The target was phage tail protein GpE+E, from Pseudomonadota.

Target sequence: MSQTPKTVTIPLEEPILRGEQKIDQLTLRRPQAGELRGVRLAELTNGDVGAVLAVLPRISSPILTPTEAAELDPVDLAAATSEIIGFFMTKPQRQELEARKSSY

Starting minibinder: SAEIIRQIEQLKRFRDGFLVGPGAHEEKVQEKIDAGESEKDVQRYIKRFNKHARKNYDQISIMIESLEAELAALQ

Predicted starting complex, target first:
Amino acid sequence: MSQTPKTVTIPLEEPILRGEQKIDQLTLRRPQAGELRGVRLAELTNGDVGAVLAVLPRISSPILTPTEAAELDPVDLAAATSEIIGFFMTKPQRQELEARKSSY
Amino acid sequence: SAEIIRQIEQLKRFRDGFLVGPGAHEEKVQEKIDAGESEKDVQRYIKRFNKHARKNYDQISIMIESLEAELAALQ
């Protein structure tokens, strides 16, 4: 059986600039169940960017400021959202997702 | 079961937002066009966004179906 990776790395469409530092990718780690306590799927799936931005500081490397998270490119936000939603999916749900995969 | 119904409704609203309506990505596409980026680079950006949006839609649809099955088993 394949494993869910502990981390995923998202290449950023728009690098984040911190003075001399240029952040061109984000690494999101798979949280432990206790770290998701108090974060409800409905909050993330309410279509509220604020819910995604609340989760990112808990799991991203480097840790983003609220301003940096709010300024993410739409592509990068969509990619991060996919990975975060994936953490709530069970293995059978992930298998179903692969079965539906088409011309993505 | 009222909680499951609310979760389904919230997930449907979130899911449907990925396929319809103007959004920040459309503004970004226009910025790229105005900046003179090539048609190929603009299409690459659009394709990247649509790939993630379609994946998000399918992920949420599967979660909705699981909640619907759970609700049916309770009734």

All structures and effects described here were computed predictions of the binding interface, not measurements.

The first candidate was D41E/N56A, in the binder's third helix. D41 had no steady contact, while N56 hydrogen-bonded to target S82 and the backbone of target A78. The predicted outcome was a gain of affinity, and this became the template. A56 rested against target S82, and E41 sat near the like-charged target E13. A small side chain may have let the helix settle closer, but neither substitution was isolated.

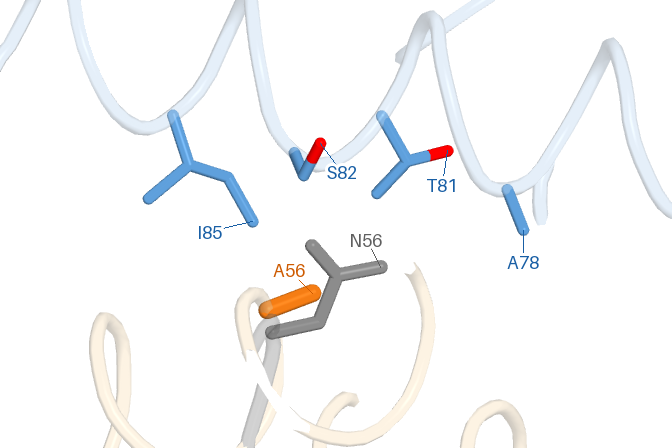
N56A beside target A78, T81, S82 and I85, with the old side chain gray, the new one orange and target residues blue. The close-ups each come from a single predicted structure, whose polar contacts are dashed; the text counts only contacts that most of the models share.

In F14I/R48K/M63L, first-helix F14 had touched target L44, T45 and T81. R48 had engaged target E13, V75 and the P11 backbone, and M63 target L41. The model expected binding to hold, and the template stayed. I14 lay along target N46 to D48, and L63 made only glancing contact. K48 lost the backbone hydrogen bond but kept the salt bridge to target E13, suggesting that charge mattered more.

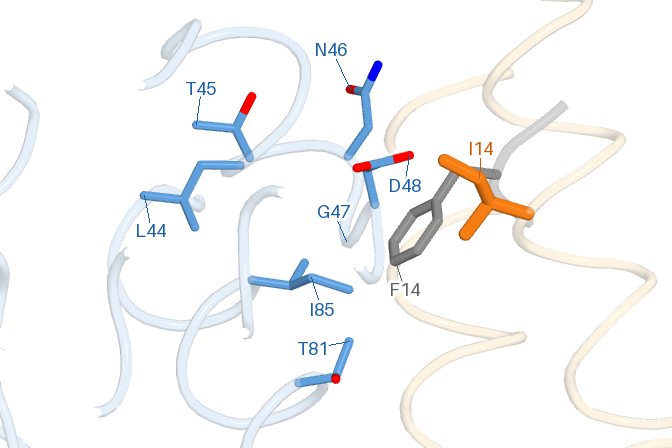
F14I with target L44 to D48, T81 and I85.

R44Q/R48W replaced third-helix arginines that both formed salt bridges with target E13. Predicted affinity went down sharply, and the candidate was dropped. The model could not place it reliably on the target. Removing positive charge opposite an acidic loop was a plausible cause.

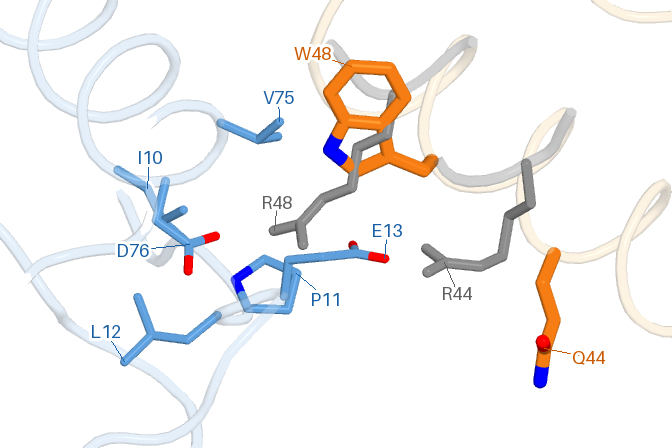
R48W and R44Q with target I10 to E13, V75 and D76.

F14Y/F18E changed first-helix rings that had met target T81, with F14 also reaching target L44 and T45. On a quick pass it seemed binding-neutral in the model and was not kept. Y14 hydrogen-bonded to target D48 and touched target N46, while E18 only brushed target V49. The new bond may have offset the lost packing.

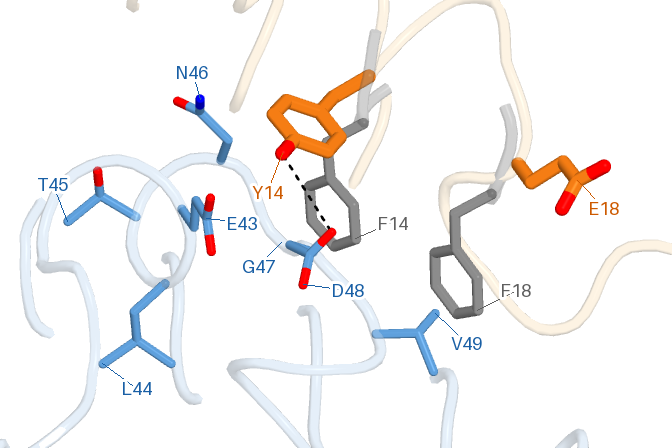
F14Y and F18E with target E43 to V49.

In Q10R/K28L/R44H, Q10 had grazed target A42 and T45. Second-helix K28 had formed salt bridges with target E14 and D73, and R44 with target E13. The change was predicted to be strongly unfavorable and was discarded. R10 remained peripheral, L28 touched target P74, and H44 had no steady partner. Binder K32 took over the partners of K28, apparently without making up for the lost charges.

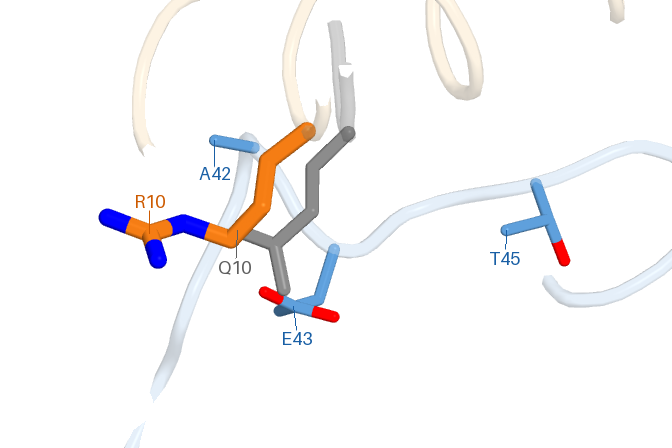
Q10R with target A42, E43 and T45.

Y45F/I62Y altered both ends of the third helix's contact face. Y45 had lain against target E13 and V75 and hydrogen-bonded to target D73. I62 had nestled among target M89, Q93, E96, L97 and R100. In the model, this binder greatly underperformed the template and was set aside. No dependable bound arrangement emerged, so the missing hydroxyl and the added bulk could not be told apart as causes.

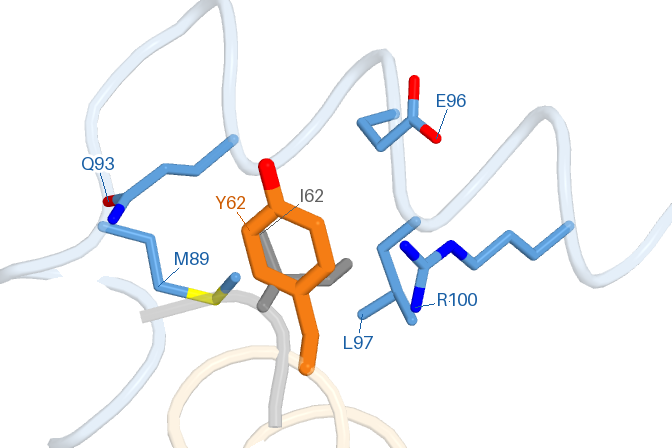
I62Y with target M89, Q93, E96, L97 and R100.

In F14Y/G21P/Q59I, F14 had touched target L44, T45 and T81, and loop residue G21 had no steady contact. Q59 had hydrogen-bonded to the target S82 backbone beside target I85, M89 and L97. The predicted result was a gain of affinity, making this the template. Y14 again bonded to target D48, I59 kept the hydrophobic neighbors, and P21 stayed off the target. Better nonpolar packing or a stiffer loop may have helped, though neither was tested alone.

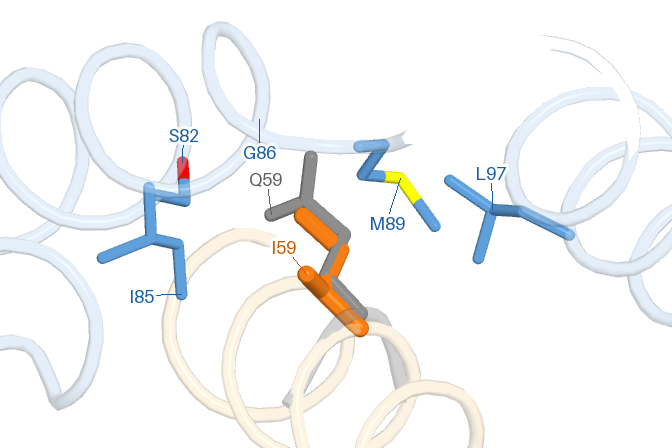
Q59I with target S82, I85, G86, M89 and L97.

Q7R/I60H changed first-helix Q7, which had no steady partner, and third-helix I60, which touched target N46 and I85. The model expected binding to rise, and both substitutions were carried forward. R7 hydrogen-bonded to target N46, while H60 lay against that residue and bonded to the target T45 backbone. Binder F18 shifted toward target G47 and I85. This polar spot seemed to suit hydrogen-bonding side chains, with the credit undivided.

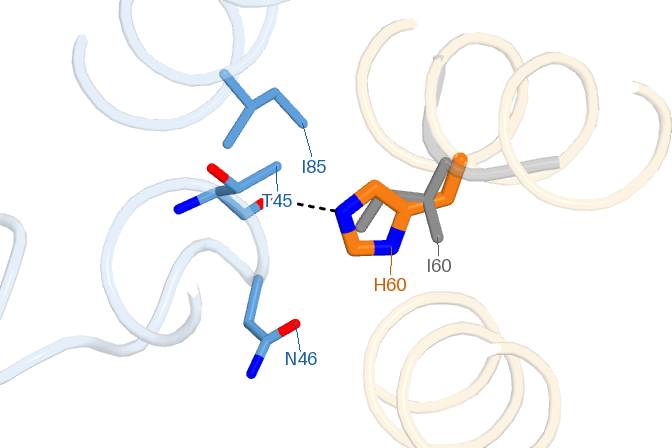
I60H with target T45, N46 and I85.

H52I/K55E/E65F ran along the third helix. H52 had covered target A78 and A79, while K55 and E65 had formed salt bridges with target E83 and R100, respectively. Predicted affinity fell steeply, and the template stood. I52 kept the same neighbors, but F65 had no steady contact, and E55 faced the like-charged target E83. A new bridge from E55 to target K101 apparently did not repay the broken pairs.

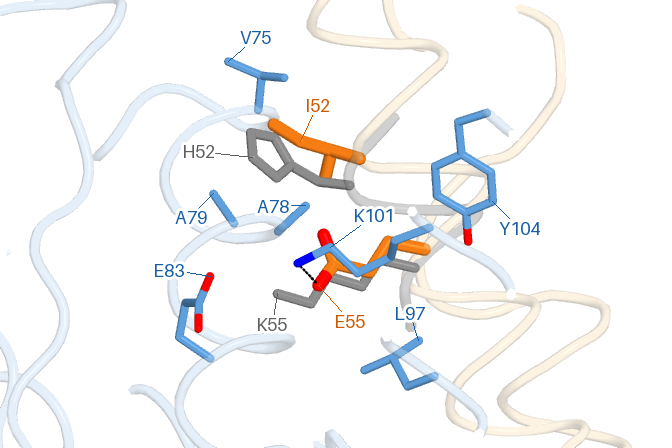
K55E and H52I with target V75, A78, A79, E83, L97, K101 and Y104.

In E41K/I62V, E41 had sat near target E13, and I62 in the patch between target M89 and R100. Predicted affinity stayed about the same, so the candidate was not adopted. K41 removed the like-charge pairing but found no steady partner. V62 kept all of isoleucine's neighbors, suggesting that a smaller branched side chain sufficed.

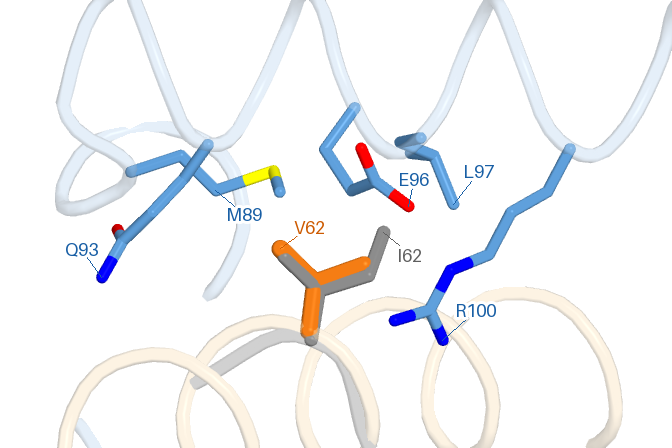
I62V with target M89, Q93, E96, L97 and R100.

F18W/Y45A/F49V replaced aromatic residues. F18 had touched target G47 and I85, Y45 target E13, D73 and V75, and F49 target A78. At first look the set seemed to hurt modelled binding badly, and it was dropped. W18 moved to target A78 and T81, A45 kept only target E13, and V49 touched target V75. Shrinking neighboring third-helix residues together probably left that surface poorly filled.

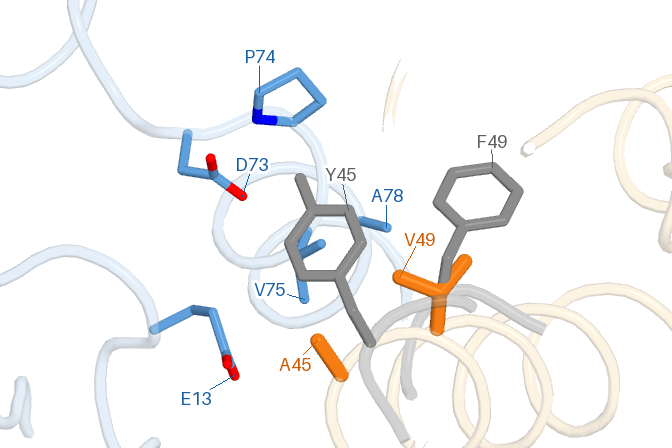
Y45A and F49V with target E13, D73, P74, V75 and A78.

In L11V/I59K, first-helix L11 had skimmed target N46, and I59 had met target I85, M89 and L97. No clear effect on binding was predicted, and the template remained. V11 was equally marginal. K59 kept the hydrophobic contacts, presumably through its long carbon chain, and added hydrogen bonding to target S82.

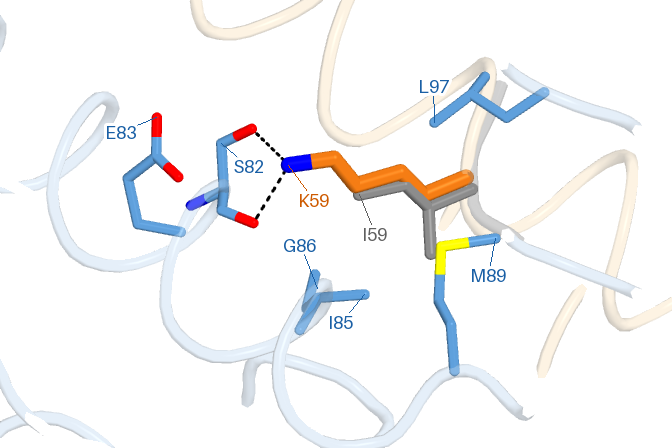
I59K with target S82, E83, I85, G86, M89 and L97.

In Y14Q/R48Y/A56L, Y14 had bonded to target D48, R48 had formed salt bridges with target E13 and D76, and A56 had touched target S82. This binder fell far short of the template in the prediction and was discarded. Q14 lost the bond, and L56 spread onto target A78 and T81. Y48 kept the hydrogen bond to the target P11 backbone but no salt bridge, again pointing to charge, although crowding at 56 may have contributed.

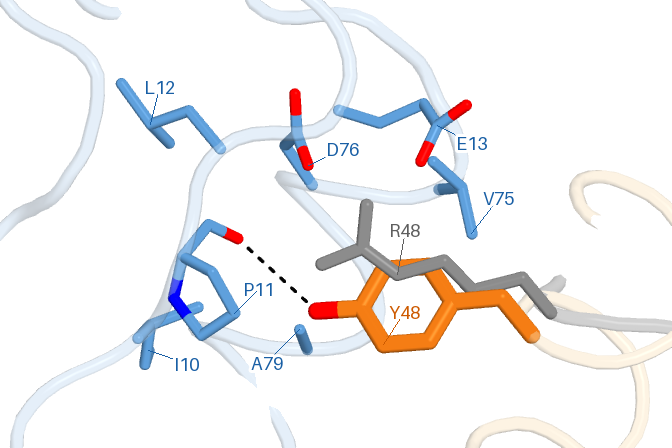
R48Y with target I10 to E13, V75, D76 and A79.

Y45L/M63F changed Y45, which had touched target E13 and V75 and bonded to target D73, and M63, which met target T45, F88 and M89. The predicted outcome was little change in affinity, and neither was kept. L45 retained only target E13, while F63 lay against target F88, M89 and Q93. Unless F63 compensated, the tyrosine's hydrogen bond was dispensable, shifting suspicion for the Y45F/I62Y result toward position 62.

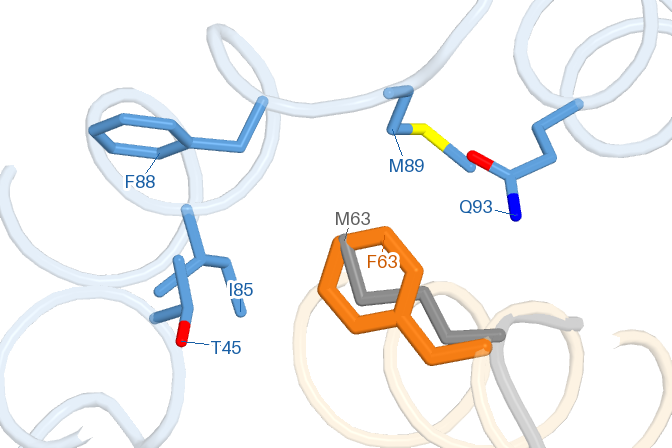
M63F with target T45, I85, F88, M89 and Q93.

K28Q/R48F removed the lysine paired with target E14 and D73 and the arginine paired with target E13 and D76. The model expected binding to fall substantially, and the template was retained. Q28 touched target P74, and F48 covered target E13, V75 and A79. Packing seemed a poor replacement for salt bridges on this acidic surface.

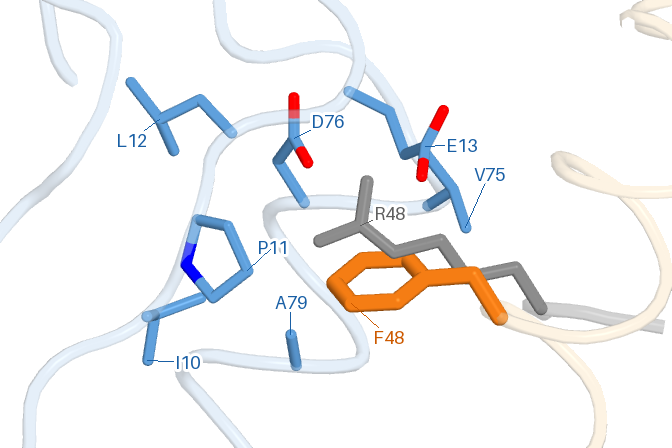
R48F with target I10 to E13, V75, D76 and A79.

In Q10M/R48E/K55Y, Q10 had touched target N46, R48 had paired with target E13 and D76, and K55 with target E83. Predicted affinity went far down, and the candidate was dropped. M10 stayed against target N46, and Y55 turned to target K101 and Y104. E48 placed a negative charge near target E13, probably turning attraction into repulsion.

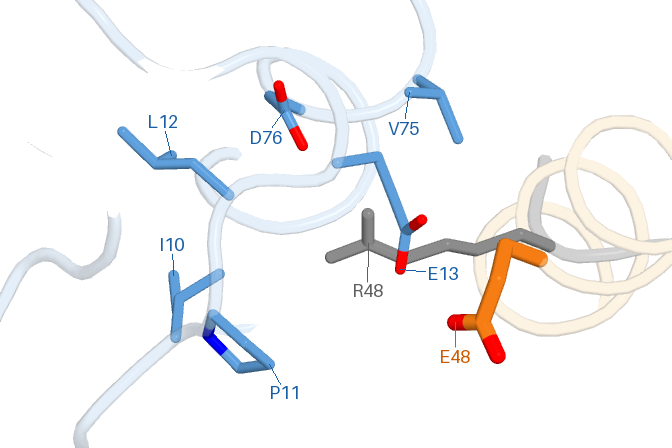
R48E with target I10 to E13, V75 and D76.

In K55Q/I62Y/M63Y, K55 had paired with target E83, I62 had filled the patch around target L97, and M63 had met target T45, F88 and M89. On a quick pass it seemed to hurt predicted binding severely and was not kept. Q55 and Y63 made only faint contacts. Y62 hydrogen-bonded to target E96 but lost target L97. The missing charge and poorly fitting rings were both plausible causes.

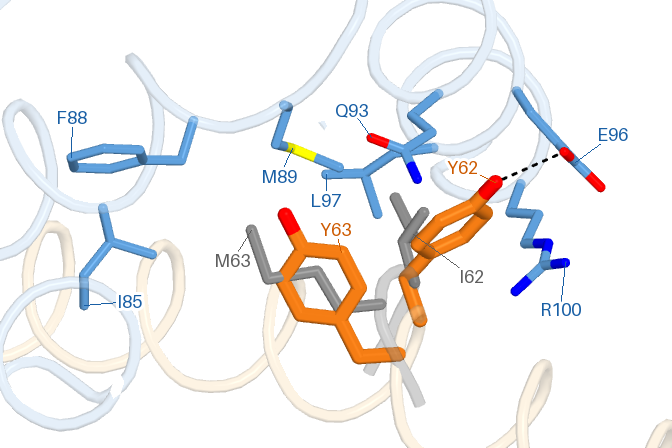
I62Y and M63Y with target I85, F88, M89, Q93, E96, L97 and R100.

In F18E/I59Q/M63F, F18 had touched target G47 and I85, I59 target I85, M89 and L97, and M63 target T45, F88 and M89. The predicted effect was negligible, leaving the template in place. E18 had no steady contact, Q59 regained its bond to the target S82 backbone, and F63 met target I85, M89 and Q93. These positions appeared tolerant, which cautioned against crediting Q59I alone for the earlier gain.

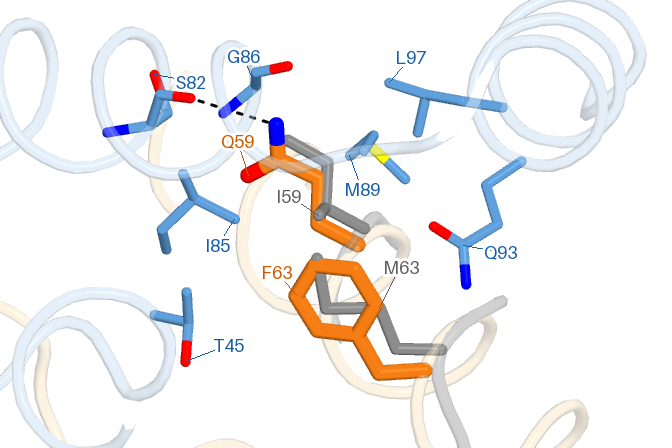
I59Q and M63F with target T45, S82, I85, G86, M89, Q93 and L97.

In L11M/A56P, L11 had grazed target N46, and A56 had rested against target S82. The binder bearing them was predicted to perform much worse than the template and was discarded. Both new residues kept those contacts, though binder Y14 lost its bond to target D48. Proline lacks the backbone NH that a helix needs, so distortion of the third helix was the likeliest explanation.

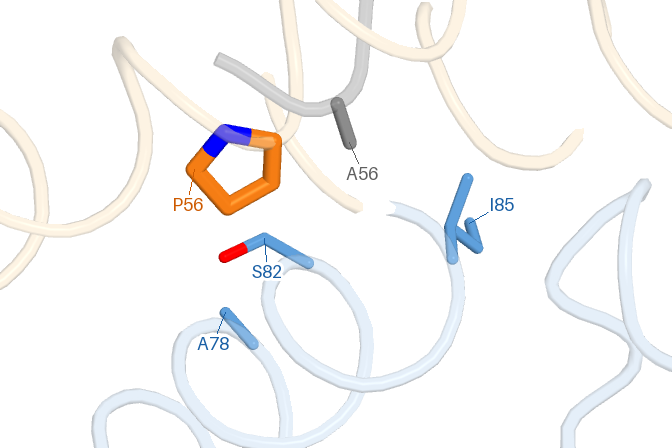
A56P with target A78, S82 and I85.

The best design carried Q7R/F14Y/G21P/D41E/N56A/Q59I/I60H. It was predicted to bind far better than the starting binder, with a confidently modelled interface.

Final sequence: SAEIIRRIEQLKRYRDGFLVPPGAHEEKVQEKIDAGESEKEVQRYIKRFNKHARKAYDIHSIMIESLEAELAALQ

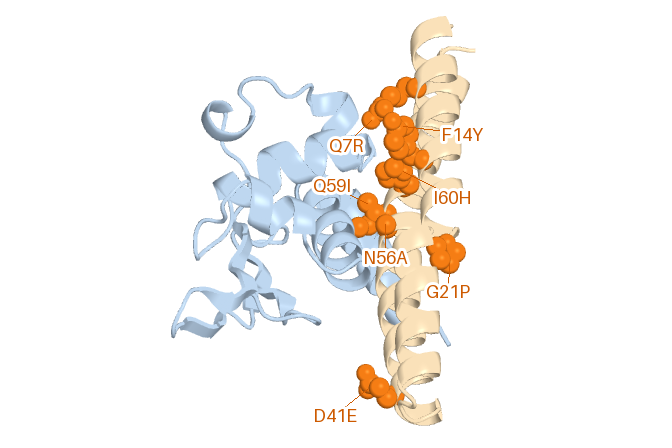
The whole final complex, with the target pale blue, the binder pale orange and side chains that differ from the start as orange spheres.

Overall, the predictions favored positive binder residues facing the target's acidic ones: K28 opposite E14 and D73, R44 and R48 opposite E13, and K55 opposite E83. Position 48 gave the clearest pattern, since lysine was tolerated and every aromatic or acidic replacement accompanied a large predicted loss. Binder E65 supplied the reverse pairing with target R100.

Along the third helix, the predictions favored keeping bulk at 45 and 49 near target V75 and A78, alanine at 56, and isoleucine or valine at 62. Against the target's I85, M89 and L97 surface, position 59 accepted isoleucine, glutamine or lysine, and nearby 63 accepted methionine, leucine or phenylalanine. Around target T45, N46 and D48, the favored design offered hydrogen bonds from R7, Y14 and H60.

Because substitutions always came in groups, these preferences remained inferences. The predictions argued against removing salt bridges, shrinking 45 and 49 together, placing tyrosine at 62, or putting proline in the middle of the third helix.